# Tuning a minibinder against an OsmC-like family protein

The target is a bacterial OsmC-like family protein.

Target sequence: MSPDGFAQDVLVAGVHQMKADEPEDVGGTNSGPTPYQFLAAGLGACTAMTIRLYARRKKIPLDHVSVSVRHDKRHAIGCESCENSEAKIDHFQRDIRLRGDLTEEQIASLVAIADKCPVHRTLEQRSHISTTRVD

Starting binder: GVDLRGMTPAELDRWFEEHDGGQPPAPIPAGHYSAEKRRRYALMDEILAVLAEVPPELEAIAESLFLYANEALMTQNSRRFDRLYRRAMQLR

In silico complex, binder last:
């Protein structure tokens, strides 16, 4: 744990000023999302945007969508007693609330399309990360 | 080229995964980022309008085009998005 706290200014795309932090119980000031909460927010935003675009395509009368996403580390299915870190995976719990004059078939299709949002696929795939020091 | 209209959803998924464009996206010149993004969101509106009116026999390709165009849009893969836009317009 950092003796100087965790609050950090974050500039996204050169224009979006945000703050990252950690909860108070681990030495932060809770002044912004944690790093993994930023990942969860990206998944939630992508999910909501994809659901809205799909509803437009299918002419589904969706009035509102909200998406809540939580993250934790869990053991892989079937290995809850494993002790090594290779058995743990990142779990993102996505809770979707839909509002509108929707049939059950329409609700099911909107929920199903959430798995097809691009950030969902990115989080399920391996990524390549390059690092460069710049002056 | 390739006629995607008769493919099953599984065949379409394999095709789009295998034909992901090959080259990395071109860098966007400084100062043009939001203009290019606005252009692509306007093109996405056109895609949605076309795909909303496809006959039932084209539903599988329409859904694939929607999903991959949305992915290309959000990941800023401009070359793939432009190809998917052209494919969607062929369904008019």
């Amino acid at each position: 744990m950092s003796p100087d706290g965790f609050a950090q200014d974050v500039l996204v795309a050169g224009v979006h000023q945000m703050k990252a932090d950690e909860p108070e119980d681990v030495g932060g000031t809770n002044s912004g999302p944690t790093p993994y909460q930023f990942l969860a927010a990206g998944l939630g935003a992508c999910t909501a945007m994809t659901i809205r675009l799909y509803a437009r395509r299918k002419k589904i009368p969706l009035d509102h969508v909200s998406v809540s996403v939580r993250h934790d580390k869990r053991h892989a299915i079937g290995c809850e007693s494993c002790e090594n870190s290779e058995a743990k995976i990142d779990h993102f719990q996505r809770d979707i609330r839909l509002r509108g004059d929707l049939t059950e078939e329409q609700i099911a299709s909107l929920v199903a399309i959430a798995d097809k949002c691009p950030v969902h696929r990115t989080l399920e795939q391996r990524s390549h990360i390059s690092t460069t020091r710049v002056d | 080229g390739v006629d995607l209209r008769g493919m099953t959803p599984a065949e379409l998924d394999r095709w789009f995964e295998e034909h992901d464009g090959g080259q990395p996206p071109a860098p966007i010149p400084a100062g043009h980022y939001s203009a290019e993004k606005r252009r692509r969101y306007a093109l996405m509106d056109e895609i949605l309008a076309v795909l909303a009116e496809v006959p039932p026999e084209l539903e599988a390709i329409a859904e694939s085009l929607f999903l991959y165009a949305n992915e290309a849009l959000m990941t800023q893969n401009s070359r793939r998005f432009d190809r998917l836009y052209r494919r969607a317009m062929q369904l008019r």

All structures and outcomes here come from computational predictions of the binding interface, not from measurements.

## Step 1: Leu51Tyr

Q: What happens when Leu51, in the binder's second helix, becomes tyrosine?

A: Leu51Tyr is predicted to weaken binding greatly. In the starting design, which serves as the parent, this leucine rests against the target's Arg57. With tyrosine, the binder can no longer be placed reliably on the target, perhaps because the larger, rigid ring fits poorly beside the arginine. Leucine stays.

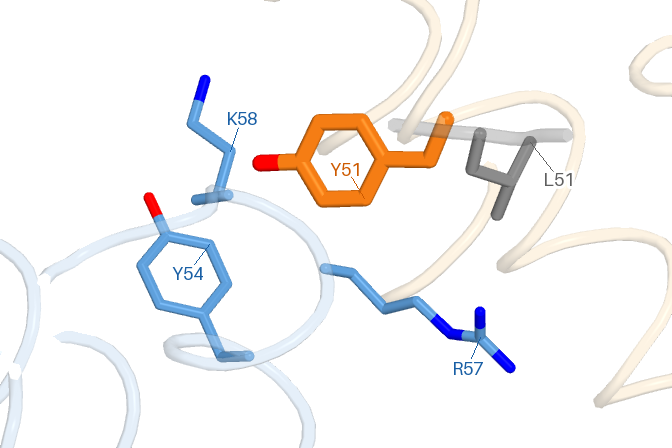
Leu51Tyr, with the old side chain in gray, the new one in orange, and target residues Tyr54, Arg57 and Lys58 in blue. The close-ups each come from a single predicted structure, whose polar contacts are dashed; the description keeps to bonds found in a majority of the models.

## Step 2: Leu65Ile

Q: Does it matter if Leu65, in the binder's third helix, becomes its isomer isoleucine?

A: Leu65Ile leaves predicted binding about the same. Neither residue makes a lasting contact with the target, and moving the branch point preserves the side chain's size and hydrophobic character. The parent is kept.

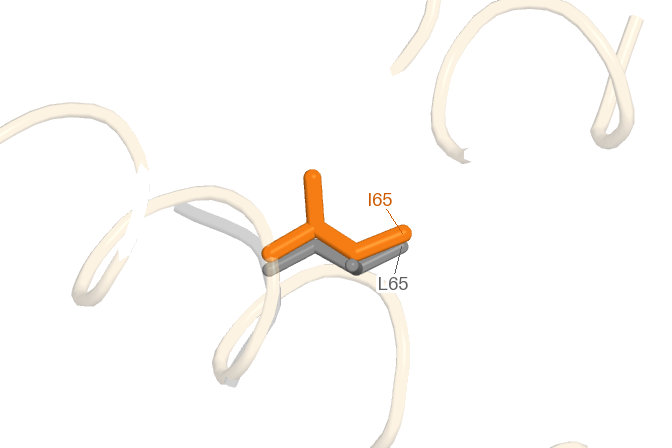
Leu65Ile, with no target residue near enough to be drawn.

## Step 3: Glu63Trp

Q: How does tryptophan fare in place of Glu63, also in the binder's third helix?

A: The Glu63Trp variant is expected to be a much weaker binder. The parent's glutamate forms a hydrogen bond with the target's Tyr54, whereas the variant has no dependable bound structure. Tryptophan removes the carboxylate and adds considerable bulk, and either could be responsible. Glutamate is retained.

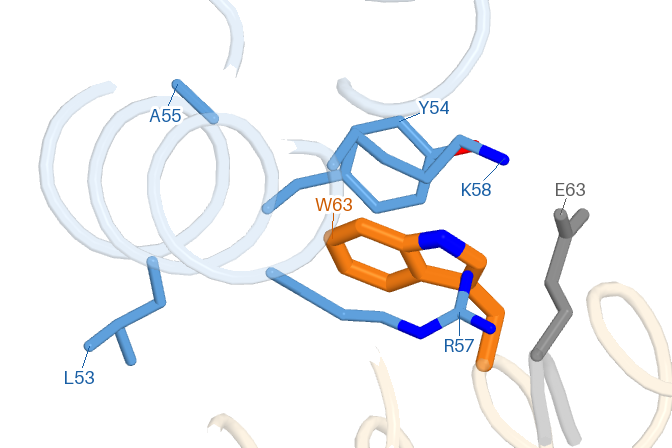
Glu63Trp laid onto the parent's pose, with target residues Leu53, Tyr54, Ala55, Arg57 and Lys58.

## Step 4: Ala62Asp

Q: What does an aspartate do at the neighboring binder position, Ala62?

A: Predicted binding weakens sharply with Ala62Asp. The alanine only grazes the target's Arg57, and once it is replaced the binder's placement becomes uncertain. An acid near an arginine can look attractive, but there may be too little room to form a good salt bridge and repay the cost of shedding water. The mutation is dropped.

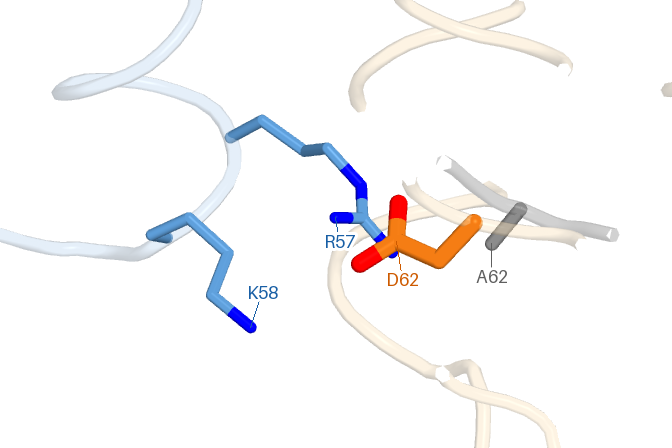
Ala62Asp laid onto the parent's pose, with target residues Arg57 and Lys58.

## Step 5: Glu17Gln

Q: What if Glu17, in the binder's first helix, becomes a neutral glutamine?

A: Glu17Gln is expected to bind about as well as the parent. The glutamate forms a salt bridge with the target's Arg121, which glutamine merely brushes. The binder's Glu71 also loses its salt bridge to that arginine, while the binder's Tyr68 gains a hydrogen bond to it. The new bond may compensate, or these salt bridges may contribute little. The parent is unchanged.

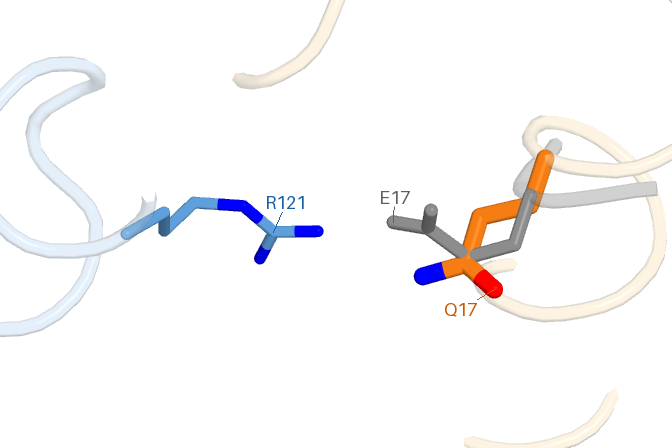
Glu17Gln beside the target's Arg121.

## Step 6: Leu48Asp

Q: How does the binder respond to aspartate at Leu48, in its second helix?

A: Leu48Asp is predicted to weaken binding. Leucine lies against the target's Leu53 and Arg56, while the variant cannot be positioned with confidence. A short, charged side chain probably cannot replace that nonpolar packing, even with an arginine nearby. Leucine remains.

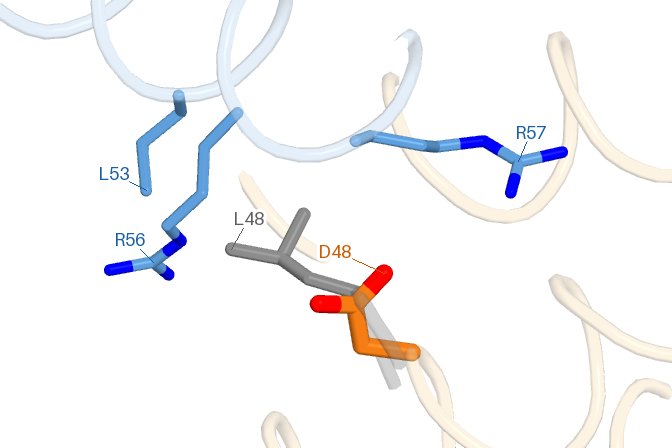
Leu48Asp with target residues Leu53, Arg56 and Arg57.

## Step 7: Met74Val

Q: What is the effect of valine at Met74, in the binder's third helix?

A: A much weaker binder is expected from Met74Val. Methionine's long, flexible side chain nestles against the target's Cys46, Met49 and Pro118. No reliable complex emerges with valine, which is probably too short to reach across this patch and is also less suited to a helix. Methionine is kept.

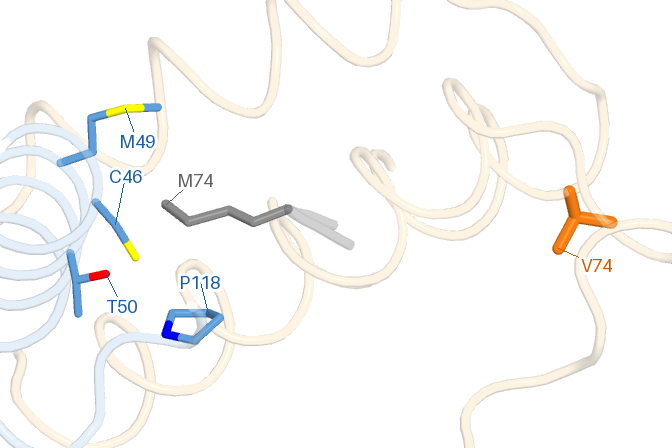
Met74Val laid onto the parent's pose, with target residues Cys46, Met49, Thr50 and Pro118.

## Step 8: Glu71Phe

Q: One turn back along that binder helix, what comes of changing Glu71 to phenylalanine?

A: Glu71Phe is predicted to weaken binding severely. Glutamate sits against the target's Pro118 and forms a salt bridge with its Arg121, whereas the variant's bound position is unclear. That bridge disappears at no evident cost in step 5, so the ring's bulk or lack of polarity may matter more. The parent stands.

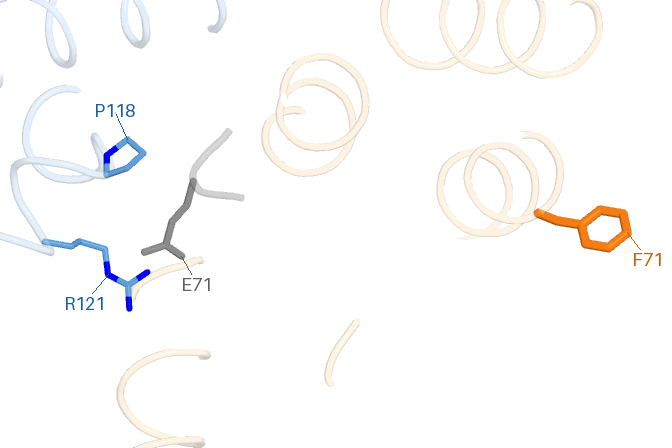
Glu71Phe laid onto the parent's pose, with target residues Pro118 and Arg121.

## Step 9: Val50Ile

Q: What follows when Val50, in the binder's second helix, grows into isoleucine?

A: Val50Ile makes no appreciable difference to predicted binding. Neither side chain engages the target consistently, so the extra carbon seems to add nothing at the interface. Valine stays.

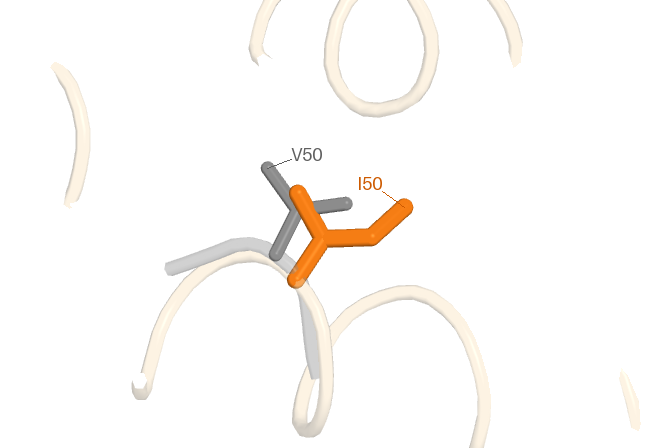
Val50Ile, with no target residue close enough to show.

## Step 10: Phe66Tyr

Q: What does adding a hydroxyl to Phe66, in the binder's third helix, do?

A: Phe66Tyr is expected to give a far weaker binder. Phenylalanine fits against the target's Leu53, Tyr54 and Arg57, but tyrosine yields no trustworthy arrangement of the two proteins. Its hydroxyl may be crowded, or buried without a hydrogen-bonding partner. Phenylalanine is retained.

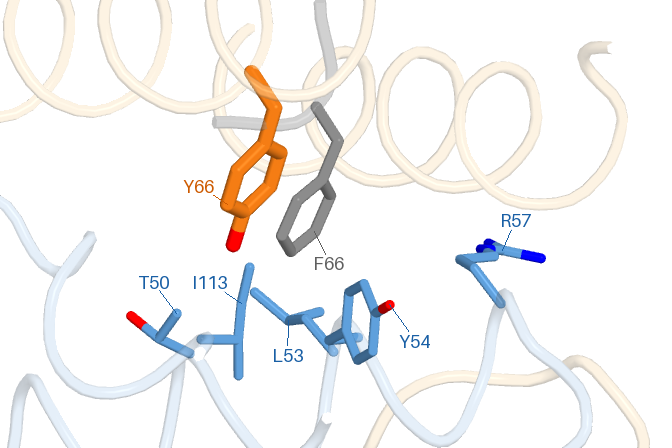
Phe66Tyr among target residues Thr50, Leu53, Tyr54, Arg57 and Ile113.

## Step 11: Phe81Val

Q: What happens when Phe81, in the binder's fourth helix, shrinks to valine?

A: Phe81Val is predicted to strengthen binding. Neither residue has a persistent contact with the target, but the binder shifts position. Its Asn70, hydrogen-bonded to the target's Thr50 in the parent, gains close packing against that threonine, and its Glu17 loses the salt bridge to the target's Arg121. The effect appears indirect, and the contacts do not fully explain it. This variant becomes the parent.

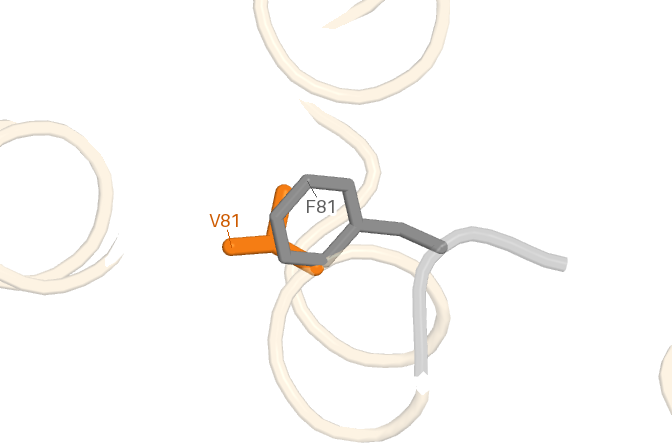
Phe81Val, with no target residue within drawing distance.

## Step 12: Phe66Leu

Q: How does leucine compare with phenylalanine at binder position 66?

A: The Phe66Leu variant is expected to be a weaker binder. In the new parent, the ring touches the target's Leu53, Tyr54, Arg57 and Ile113, and leucine keeps all but Ile113. As the binder shifts, its Met44 meets the target's Leu53, its Leu51 makes a backbone hydrogen bond to the target's Arg57, and its Asn70 trades packing against the target's Thr50 for Leu53. These additions apparently cannot make up for the ring's fuller fit, and phenylalanine stays.

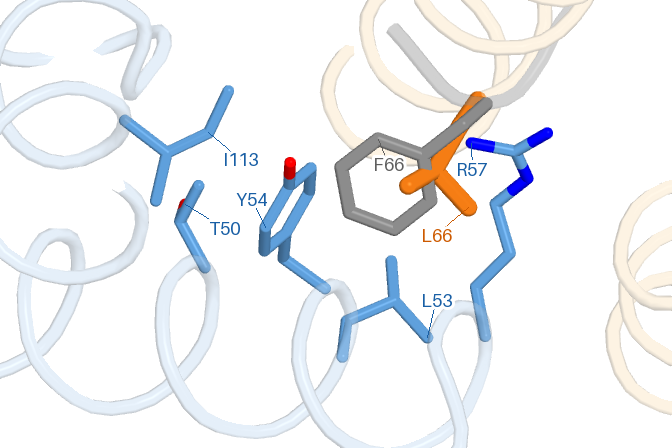
Phe66Leu among target residues Thr50, Leu53, Tyr54, Arg57 and Ile113.

## Step 13: His19Arg

Q: What if arginine replaces His19 in the binder's first helix?

A: Predicted binding is essentially unchanged by His19Arg. The binder moves on the target, but neither histidine nor the longer, positively charged arginine finds a steady partner there. The mutation is not carried forward.

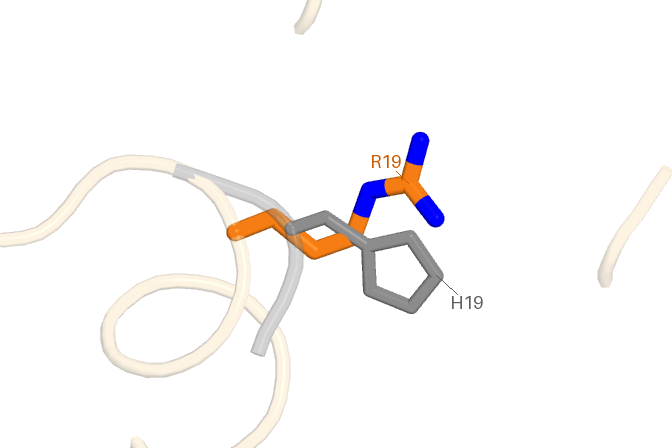
His19Arg, with no target residue near enough to appear.

## Step 14: Met74Asn

Q: How does asparagine fare at the binder's Met74?

A: Met74Asn is predicted to weaken binding greatly. In this parent, methionine contacts the target's Met49 and Pro118, while the variant has no well-defined place on the target. Nonpolar valine and polar asparagine both fare badly, which suggests that the site needs methionine's reach and that hydrophobicity alone is not enough. The parent is kept.

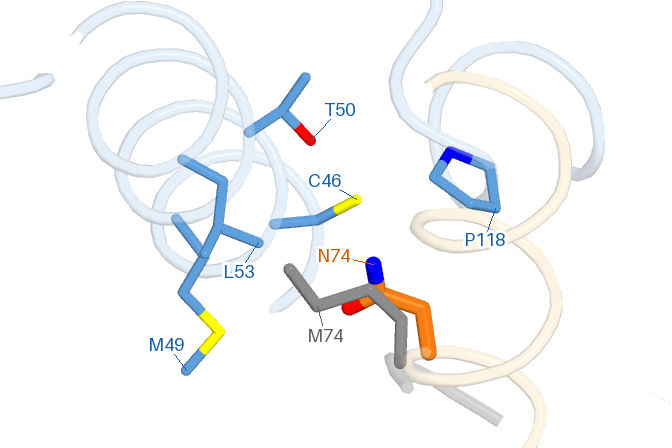
Met74Asn with target residues Cys46, Met49, Thr50, Leu53 and Pro118.

## Step 15: Glu63Phe

Q: What does phenylalanine do in place of the binder's Glu63?

A: With Glu63Phe, a much weaker binder is expected. Phenylalanine cannot reproduce glutamate's hydrogen bond to the target's Tyr54, and the modelled complex becomes unreliable. As with tryptophan, a bulky, uncharged ring seems a poor match for this polar spot. Glutamate remains.

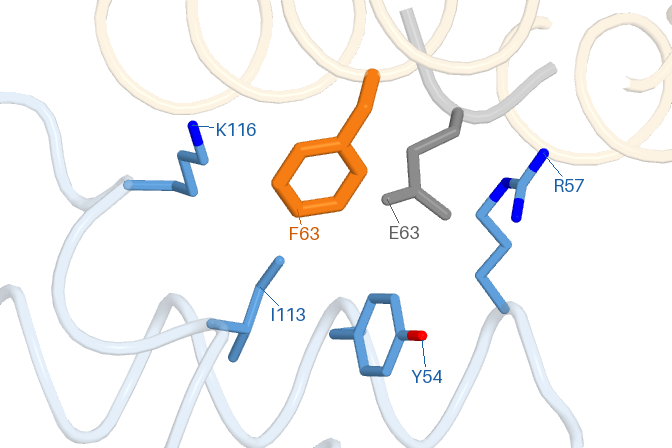
Glu63Phe with target residues Tyr54, Arg57, Ile113 and Lys116.

## Step 16: Glu71Pro

Q: What is the result of putting proline at the binder's Glu71?

A: Glu71Pro is predicted to weaken binding by a wide margin. The parent's glutamate contacts the target's Pro118 and pairs with its Arg121, but no convincing bound arrangement is found for the variant. Like phenylalanine, proline removes a flexible polar side chain. It also lacks a backbone amide hydrogen and may distort the third helix. The mutation is set aside.

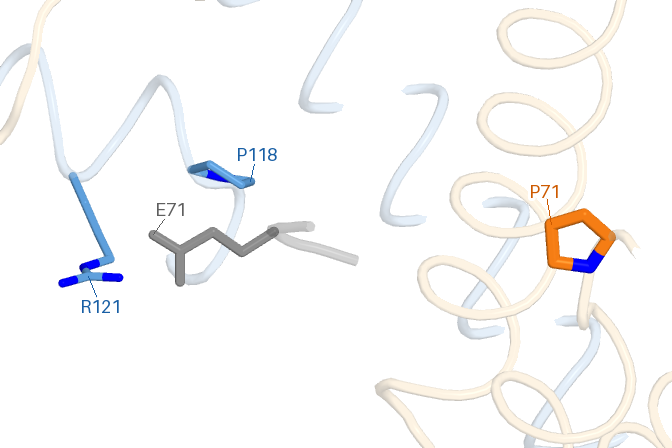
Glu71Pro laid onto the parent's pose, with target residues Pro118 and Arg121.

## Step 17: Glu63Gln

Q: What happens when the binder's Glu63 becomes glutamine, similar in shape but uncharged?

A: Glu63Gln weakens predicted binding, though less than the aromatic replacements do. The binder shifts, and the hydrogen bond to the target's Tyr54 gives way to glancing contacts with its Tyr54, Arg57 and Ile113. Taken together, the variants here suggest that the carboxylate itself matters and that a large ring carries a further penalty. Glutamate is kept.

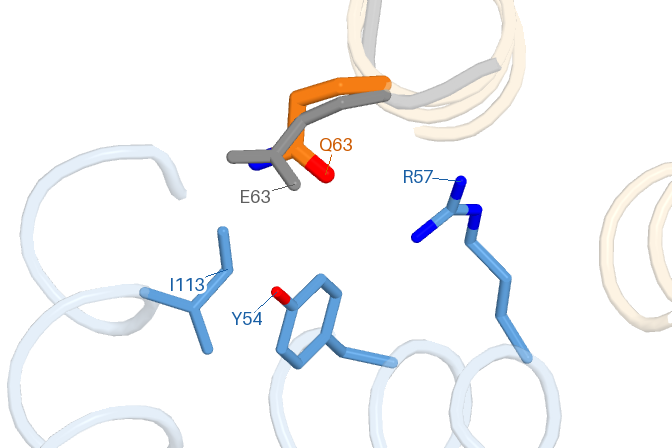
Glu63Gln with target residues Tyr54, Arg57 and Ile113.

## Step 18: Ala52Trp

Q: How does a large aromatic residue fare at Ala52, in the binder's second helix?

A: The Ala52Trp variant is expected to be a far weaker binder. Alanine tucks against the target's Arg57 and Lys59, while tryptophan keeps only the lysine contact. The binder moves, and its Glu53 loses a salt bridge to that same lysine. The ring probably pushes the helix out of a close fit, and alanine stays.

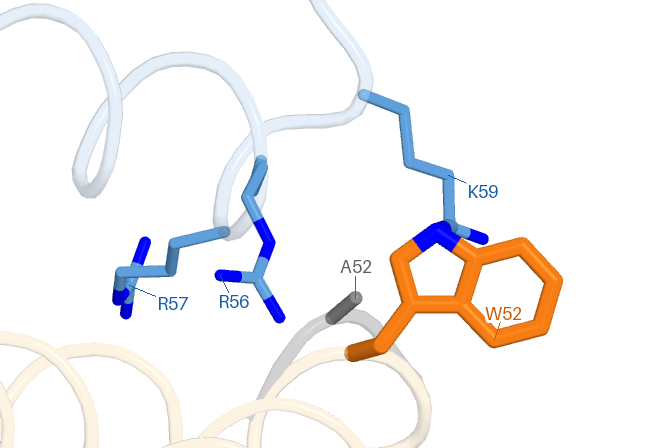
Ala52Trp with target residues Arg56, Arg57 and Lys59.

## Step 19: Ser34Phe

Q: How does an aromatic residue fare at Ser34, earlier in the same binder helix?

A: Ser34Phe is predicted to strengthen binding. Serine makes no regular contact with the target, whereas phenylalanine lies against its Val15 and His16. The binder shifts, and its Tyr33 gains packing against the target's Ala13 and a hydrogen bond to the target's His16. The ring appears to extend the interface onto a target strand, bringing its neighbor along. The mutation is carried forward.

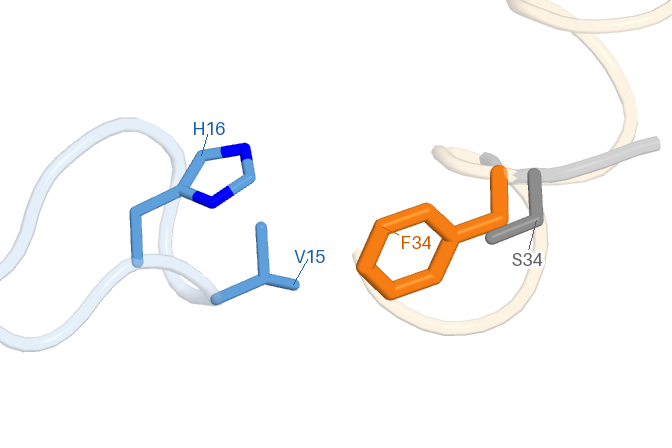
Ser34Phe with target residues Val15 and His16.

## The design with Ser34Phe and Phe81Val

The best design of the series combines Ser34Phe and Phe81Val. It is expected to be a much stronger binder than the starting design, and its interface is predicted with confidence.

Final binder: GVDLRGMTPAELDRWFEEHDGGQPPAPIPAGHYFAEKRRRYALMDEILAVLAEVPPELEAIAESLFLYANEALMTQNSRRVDRLYRRAMQLR

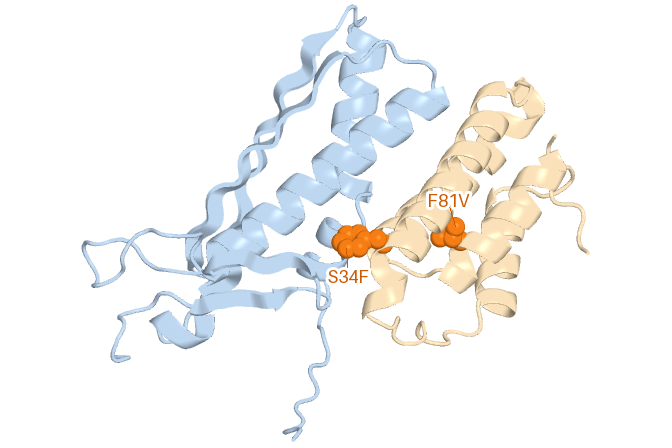
The whole final complex, with the target in pale blue, the binder in pale orange and the side chains that differ from the start as orange spheres.

## What this target wants from a binder

The predictions favor well-fitted nonpolar side chains against the target helix that runs through Cys46, Met49, Leu53, Tyr54 and Arg57. On the binder, that means leucines at 48 and 51, phenylalanine at 66 and a long methionine at 74, with small alanines at 52 and 62. Aromatic residues at binder positions 33 and 34 extend the interface to the target's Val15 and His16. Away from the contact surface, valine is preferred to phenylalanine at 81.

Among the binder's polar residues, the predictions favor Glu63 facing the target's Tyr54, and Glu71 beside the target's Pro118 and Arg121. The binder's Asp45, Glu53 and Glu59 also pair with the target's basic stretch from Arg56 to Lys59, and its Asn70 hydrogen-bonds to the target's Thr50, although no mutation tests these positions directly.

The binder changes that the predictions disfavor are larger rings at 51 and 52, aspartate at 48 or 62, aromatics or loss of charge at 63, tyrosine or leucine at 66, phenylalanine or proline at 71, and shorter side chains at 74. In these models, aromatic bulk helps where it reaches fresh target surface and hurts where the existing side chain already fits.